Biochemist: The target is a DUF2288 domain-containing protein from Methylomonas, with this sequence: MTDSLRDLEKTKLNQETSLISWLELQRFFAAGLAISVEKELDLVEVAYQFSIDNKQIVNDWLQAKRIAPVSDQLARDWFENKADVWAVVVKPWILVQDATTRPSAINH

The starting binder is a nanobody, numbered sequentially along its chain: QLQLVESGGGLVQAGGSLRLSCTASGFSFHMGWFRQGPGKEREFVASIMYGDGSTYYADSVKGRFTISRDNAKNTLYLQMNSLKSEDTAVYYCATGFSTRIPVTGPEDYDYWGKGTRVTVSS

In silico complex, binder last:
Amino acid sequence: MTDSLRDLEKTKLNQETSLISWLELQRFFAAGLAISVEKELDLVEVAYQFSIDNKQIVNDWLQAKRIAPVSDQLARDWFENKADVWAVVVKPWILVQDATTRPSAINH
Amino acid sequence: QLQLVESGGGLVQAGGSLRLSCTASGFSFHMGWFRQGPGKEREFVASIMYGDGSTYYADSVKGRFTISRDNAKNTLYLQMNSLKSEDTAVYYCATGFSTRIPVTGPEDYDYWGKGTRVTVSS
């Protein structure tokens, strides 16, 4: 049961994940609501854990710096390069990941 | 482990003002103030979120108390004006990583300070 509910929610989050220009996300960044996700983490898995309010794993990822608010330096770099990012909204947050990594259907 | 140190409590006359501070040892999504008066359960006072500083207040303190946060210093403040005897309590700083908004229940917070006492005399 819990595995089935998890899989359904992750499928929904995957469908809601989109490639978007970083330039379109400035309001989230300005509000401190843009969270960067390191390339080694599965963006949809992180979104799922946010959606169920898993405070322990979110705290662990923050302390390990595997997720973080998008820094001023990263935001500037993406802005200047007109970068695209993978993005998914988990209200009020937007989780973003560098688009140089191929979607999860292509293994690394 | 994230640590929280409150300061600024004390004795004050009704109608007076007091400013509480809380220094955190690390980053968190939410910081807030709770209080526990004599013989009462701990109650929410105010909270502030990282980023744009969105704030939430208990009805009993709206217009009198102001919460603020210095992200560079990881320091939380509570400016308390127009103090009343019913504001007498131990005030606790709290912080957490809940992704829900607003966070007004004690279950939404993961780390707690030892508290600082505020006594309002009539």

Structural biologist: All structures and binding effects here are computed predictions, with no experimental measurements behind them.

Biochemist: What happens with serine in place of the binder's Thr99?

Structural biologist: The predicted effect is negative. Threonine hydrogen-bonds to the target's Asp53 and Phe50 backbone, rests against Phe50, and uses its own backbone to bond with Asp53 and Trp93. Serine loses the Phe50 packing and the Trp93 bond, suggesting that threonine's methyl group helps seat the loop.

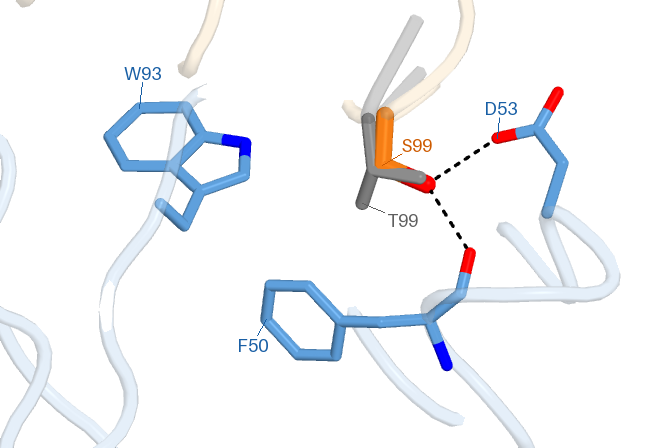
Serine (orange) replaces binder Thr99 (gray) near target Phe50, Asp53 and Trp93 (blue). In every panel, a dashed line is a polar contact in that particular model; a bond that most other predictions lack is treated as absent in the text.

Biochemist: And tryptophan in place of the binder's Gly51?

Structural biologist: The predicted effect is strongly negative. Glycine only grazes the target's Ala31 and Gly32. The variant cannot be placed reliably on the target, so the cause is unclear.

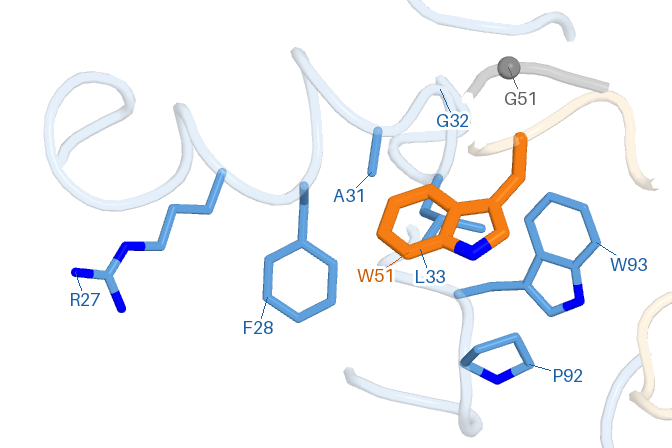
Tryptophan replaces binder Gly51, overlaid on the parent's pose near target Ala31, Gly32 and Leu33.

Biochemist: What about tryptophan in place of the binder's Thr99?

Structural biologist: That is strongly negative too, with no dependable binding arrangement predicted. Tryptophan lacks the hydroxyl that bonds to the target's Phe50 and Asp53, and its rings may be too bulky here.

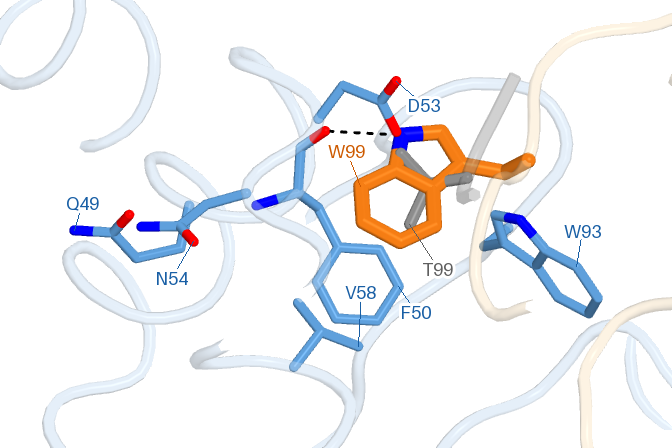
Tryptophan replaces binder Thr99 near target Phe50, Asp53 and Trp93.

Biochemist: How does methionine fare in place of the binder's Gly51?

Structural biologist: It has a large negative predicted effect. Glycine's light touch on the target's Ala31 and Gly32 loop gives way to an uncertain complex, so flexibility alone apparently does not make a hydrophobic side chain acceptable here.

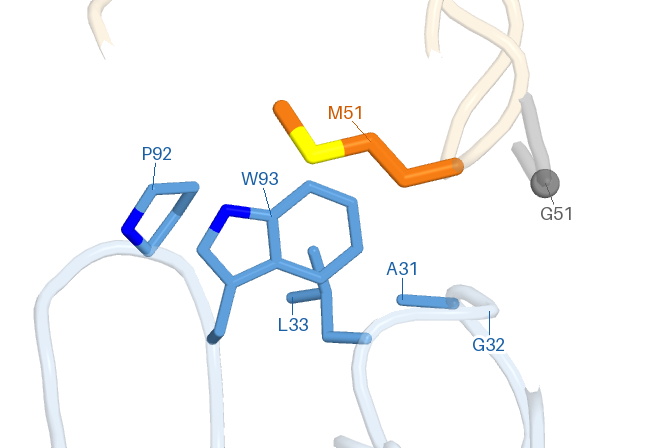
Methionine replaces binder Gly51 near target Ala31, Gly32 and Leu33.

Biochemist: And leucine in place of the binder's Phe97?

Structural biologist: The prediction is negative. Phenylalanine lies against Asn59 and Leu62 on a target helix, whereas leucine reaches only Asn59. The binder's Tyr111 also loses its hydrogen bond to Asn59. The broader ring probably covers this helix better.

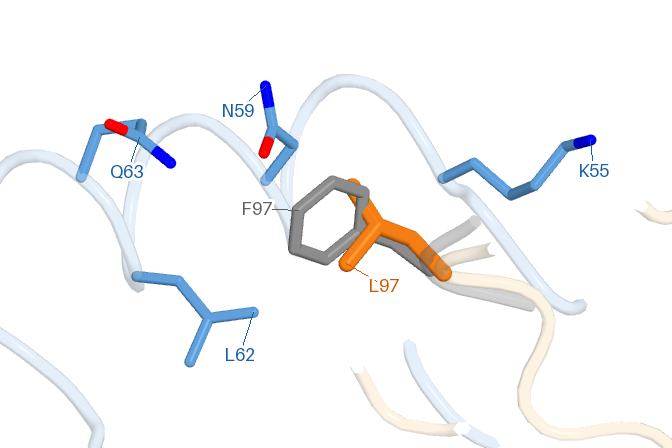
Leucine replaces binder Phe97 near target Asn59 and Leu62.

Biochemist: What does methionine do in place of the binder's Thr99?

Structural biologist: Its predicted effect is negative. Methionine contacts the target's Phe50, Asp53 and Val58, but gives up both hydroxyl hydrogen bonds and the backbone bond to Trp93. The added packing seems not to repay those losses.

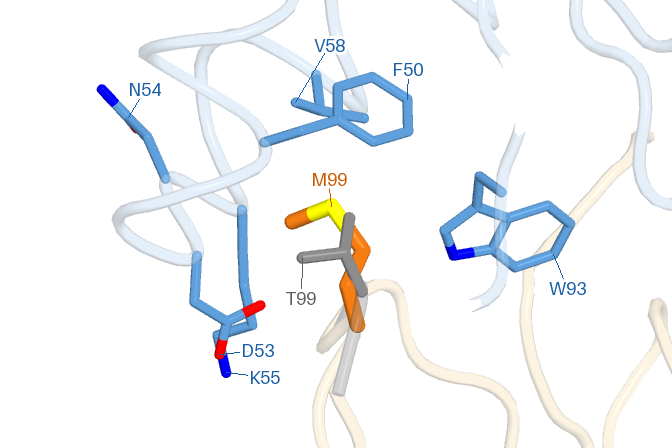
Methionine replaces binder Thr99 near target Phe50, Asp53 and Val58.

Biochemist: What about glycine in place of the binder's Phe27?

Structural biologist: The effect is predicted to be negative. Glycine gains a backbone hydrogen bond to the target's Gln63, but the ring's hydrophobic contacts with Leu62 and Pro69 disappear, and they probably matter more. The backbone bond between binder Asp52 and target Ala31 also goes.

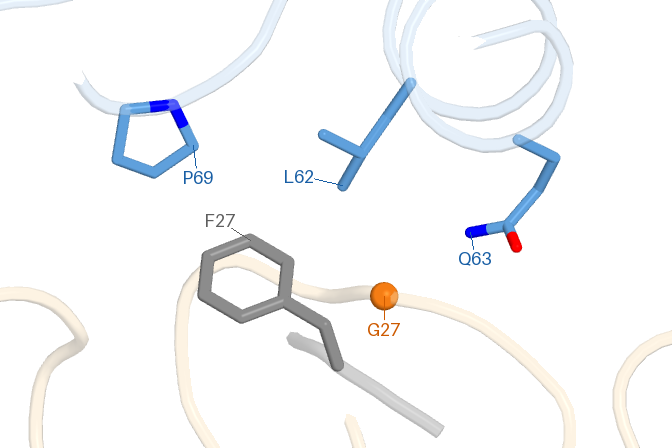
Glycine replaces binder Phe27 near target Leu62, Gln63 and Pro69.

Biochemist: Suppose the binder has methionine in place of Thr99 and serine in place of Arg100?

Structural biologist: Together they have a negative predicted effect. Methionine again trades hydroxyl bonds for packing, while serine only brushes the target's Asp53, with which arginine forms a salt bridge. Methionine is already unfavorable alone, so serine's share is uncertain.

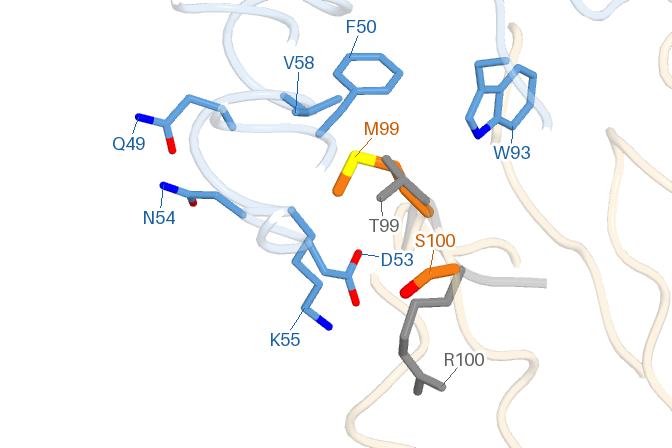
Methionine and serine replace binder Thr99 and Arg100 near target Phe50, Asp53 and Val58.

Biochemist: And alanine in place of the binder's Asp108?

Structural biologist: The predicted effect is about neutral, and the parent sequence stays. Either residue makes only marginal contact with the target's Lys55. The salt bridge from binder Arg100 to target Asp53 drops out, which suggests it is not essential.

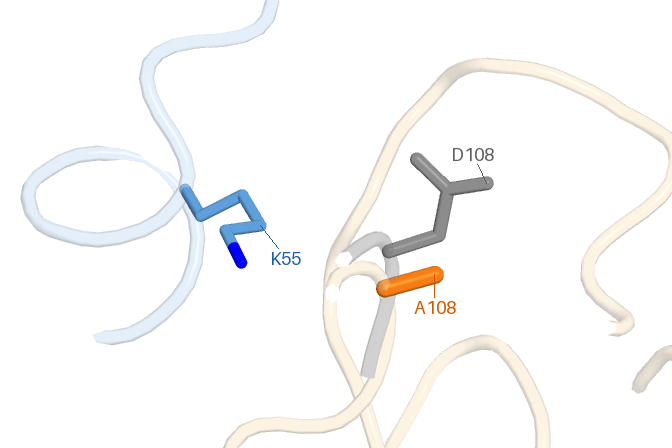
Alanine replaces binder Asp108 near target Lys55.

Biochemist: How about arginine in place of the binder's Gly51?

Structural biologist: The predicted effect is positive, and this variant becomes the parent sequence. Where glycine hardly meets the target, arginine lies against target Phe29 and Gly32 and forms a salt bridge with Asp72. Binder Ile101 gains contact with target Trp93, although binder Asp52 lets go of target Ala31. The charge pairing may be what sets arginine apart from tryptophan and methionine.

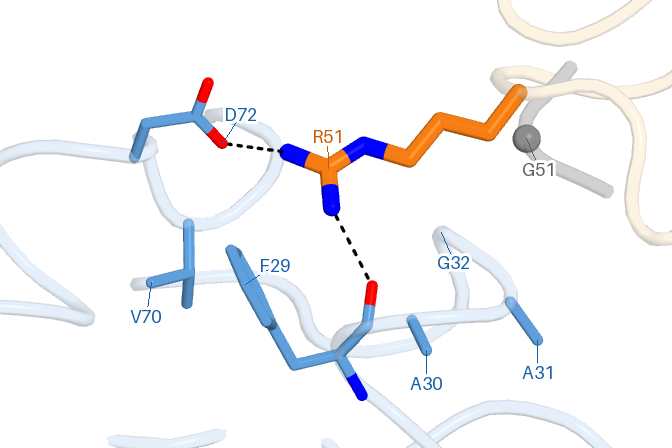
Arginine replaces binder Gly51 near target Phe29, Gly32 and Asp72.

Biochemist: What about isoleucine in place of the binder's own Phe29, with methionine in place of Thr99?

Structural biologist: The pair is strongly negative in the prediction, leaving no trustworthy model of the complex. In the parent sequence, binder Phe29 sits among the target's hydrophobic Ile35, Phe50, Val58, Leu62 and Trp93, while Thr99 touches three of those and supplies hydrogen bonds. Disturbing both plausibly undermines the core, but their contributions cannot be separated.

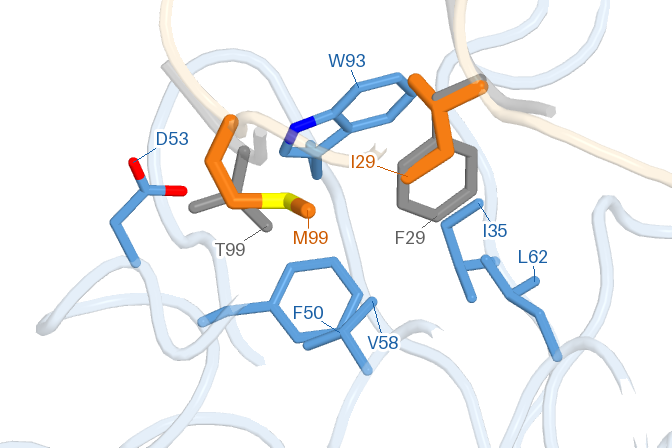
Isoleucine and methionine replace binder Phe29 and Thr99 near target Ile35, Phe50, Val58 and Trp93.

Biochemist: And aspartate in place of the binder's Phe97, with valine in place of Thr99?

Structural biologist: Again the predicted effect is large and negative, and the binder's placement is uncertain. Aspartate puts a charge where a ring covers the target's Asn59 and Leu62, and valine cannot make threonine's side-chain bonds to target Phe50 and Asp53. Either or both could be responsible.

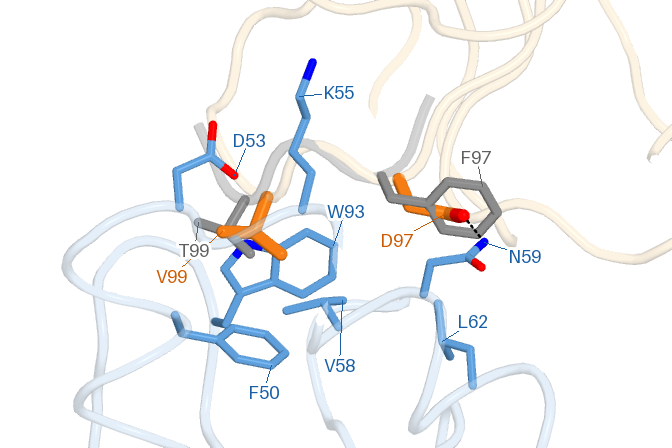
Aspartate and valine replace binder Phe97 and Thr99 near target Phe50, Asp53, Asn59 and Leu62.

Biochemist: What does isoleucine do in place of the binder's Pro102?

Structural biologist: It has a strongly negative predicted effect. Neither residue keeps consistent contact with the target, yet binder Phe29, Met49 and Arg51 lose their respective contacts with target Ile35, Trp93 and Asp72. Removing proline's backbone constraint may act indirectly, through loop shape.

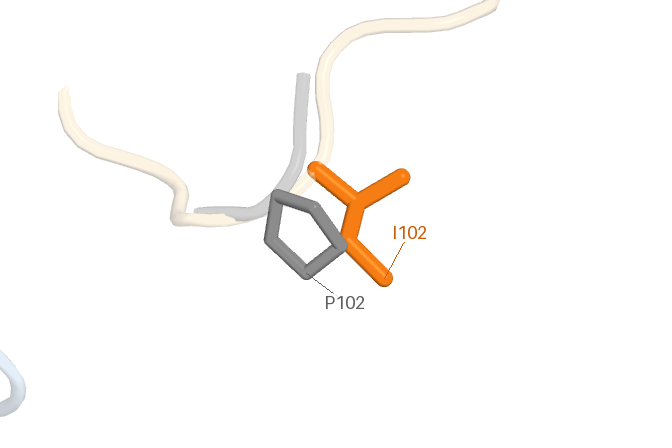
Isoleucine replaces binder Pro102, with no target residue close enough to show.

Biochemist: And glycine in place of the binder's Arg51, together with isoleucine in place of Pro102?

Structural biologist: That combination is predicted to be positive and becomes the parent sequence. Arginine's contacts vanish, as does the one between binder Ile101 and target Trp93, but binder Asp52 regains its backbone bond with target Ala31. This is simply the starting sequence plus Ile102, so isoleucine appears helpful alongside Gly51 and harmful alongside Arg51. It still makes no lasting target contact, and the contacts do not explain the gain.

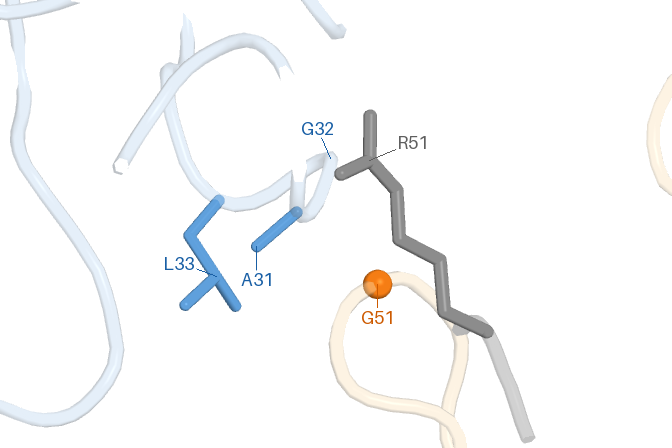
Glycine replaces binder Arg51 near target Ala31, Gly32 and Leu33, with the earlier binder overlaid on the new pose.

Biochemist: How does glutamine fare in place of the binder's Tyr50?

Structural biologist: The predicted effect is negative. Tyrosine rests on the target's Gly32 and Pro69, while glutamine finds no stable partner. A flat ring probably suits those surfaces better than a flexible polar chain.

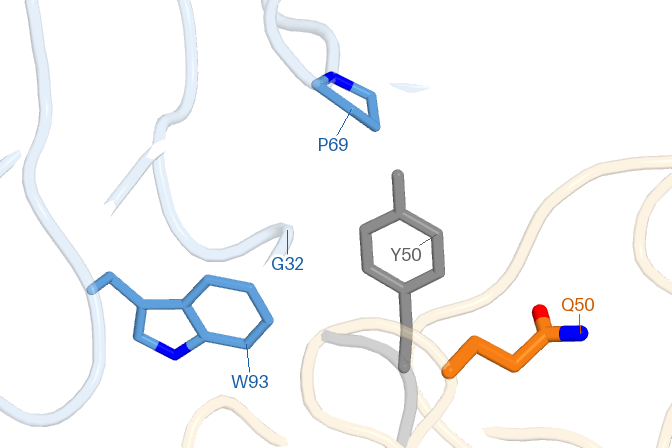
Glutamine replaces binder Tyr50 near target Gly32 and Pro69.

Biochemist: What about phenylalanine in place of the binder's Met49?

Structural biologist: Here the prediction is positive, and the replacement joins the parent sequence. Methionine touches the target's Pro92 and Trp93, whereas phenylalanine touches Leu33 and Trp93. The rigid ring may fit this hydrophobic patch more snugly.

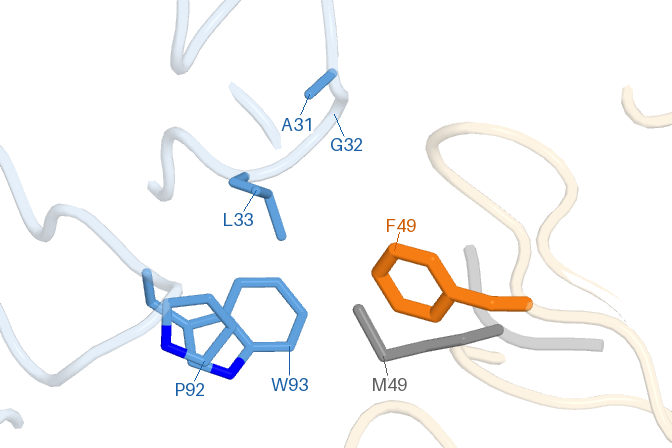
Phenylalanine replaces binder Met49 near target Leu33, Pro92 and Trp93.

Biochemist: And isoleucine in place of the binder's Thr99?

Structural biologist: A large negative effect is predicted. Isoleucine keeps the packing against target Phe50 and Trp93 and the backbone bonds to Asp53 and Trp93, but loses both hydroxyl bonds. That points to a need for a small polar side chain beside Asp53.

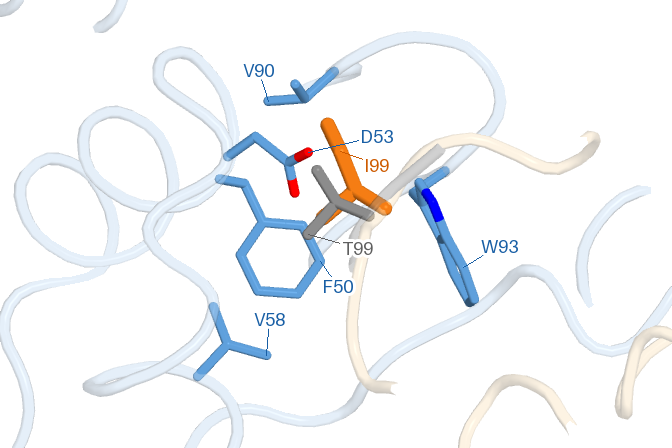
Isoleucine replaces binder Thr99 near target Phe50, Asp53 and Trp93.

Biochemist: Which sequence comes out best overall?

Structural biologist: The one with phenylalanine in place of Met49 and isoleucine in place of Pro102, predicted to be far better than the start: QLQLVESGGGLVQAGGSLRLSCTASGFSFHMGWFRQGPGKEREFVASIFYGDGSTYYADSVKGRFTISRDNAKNTLYLQMNSLKSEDTAVYYCATGFSTRIIVTGPEDYDYWGKGTRVTVSS

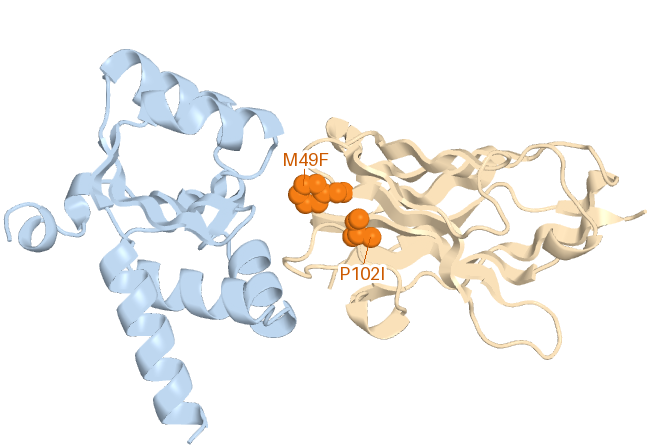
The final complex shows the target in pale blue and the binder in pale orange, with Phe49 and Ile102 as orange spheres.

Biochemist: So what does this target want from a binder?

Structural biologist: The predictions favor aromatic side chains on its hydrophobic surfaces. Binder Phe29 occupies the cluster around target Phe50, although it is never replaced alone. Binder Phe27 and Phe97 cover target Leu62, binder Phe49 meets target Leu33 and Trp93, and binder Tyr50 lies on target Gly32 and Pro69.

They also favor threonine at binder position 99, where it combines compact packing with hydrogen bonds to target Asp53 and the Phe50 backbone. Nearby, binder Arg100 and Asp110 pair with target Asp53 and Lys55. Within the binder, Gly51 with Ile102 is preferred, followed by Arg51 with Pro102.

The predictions argue against removing those aromatic rings, replacing Thr99, putting a large hydrophobic residue at position 51, or combining Arg51 with Ile102.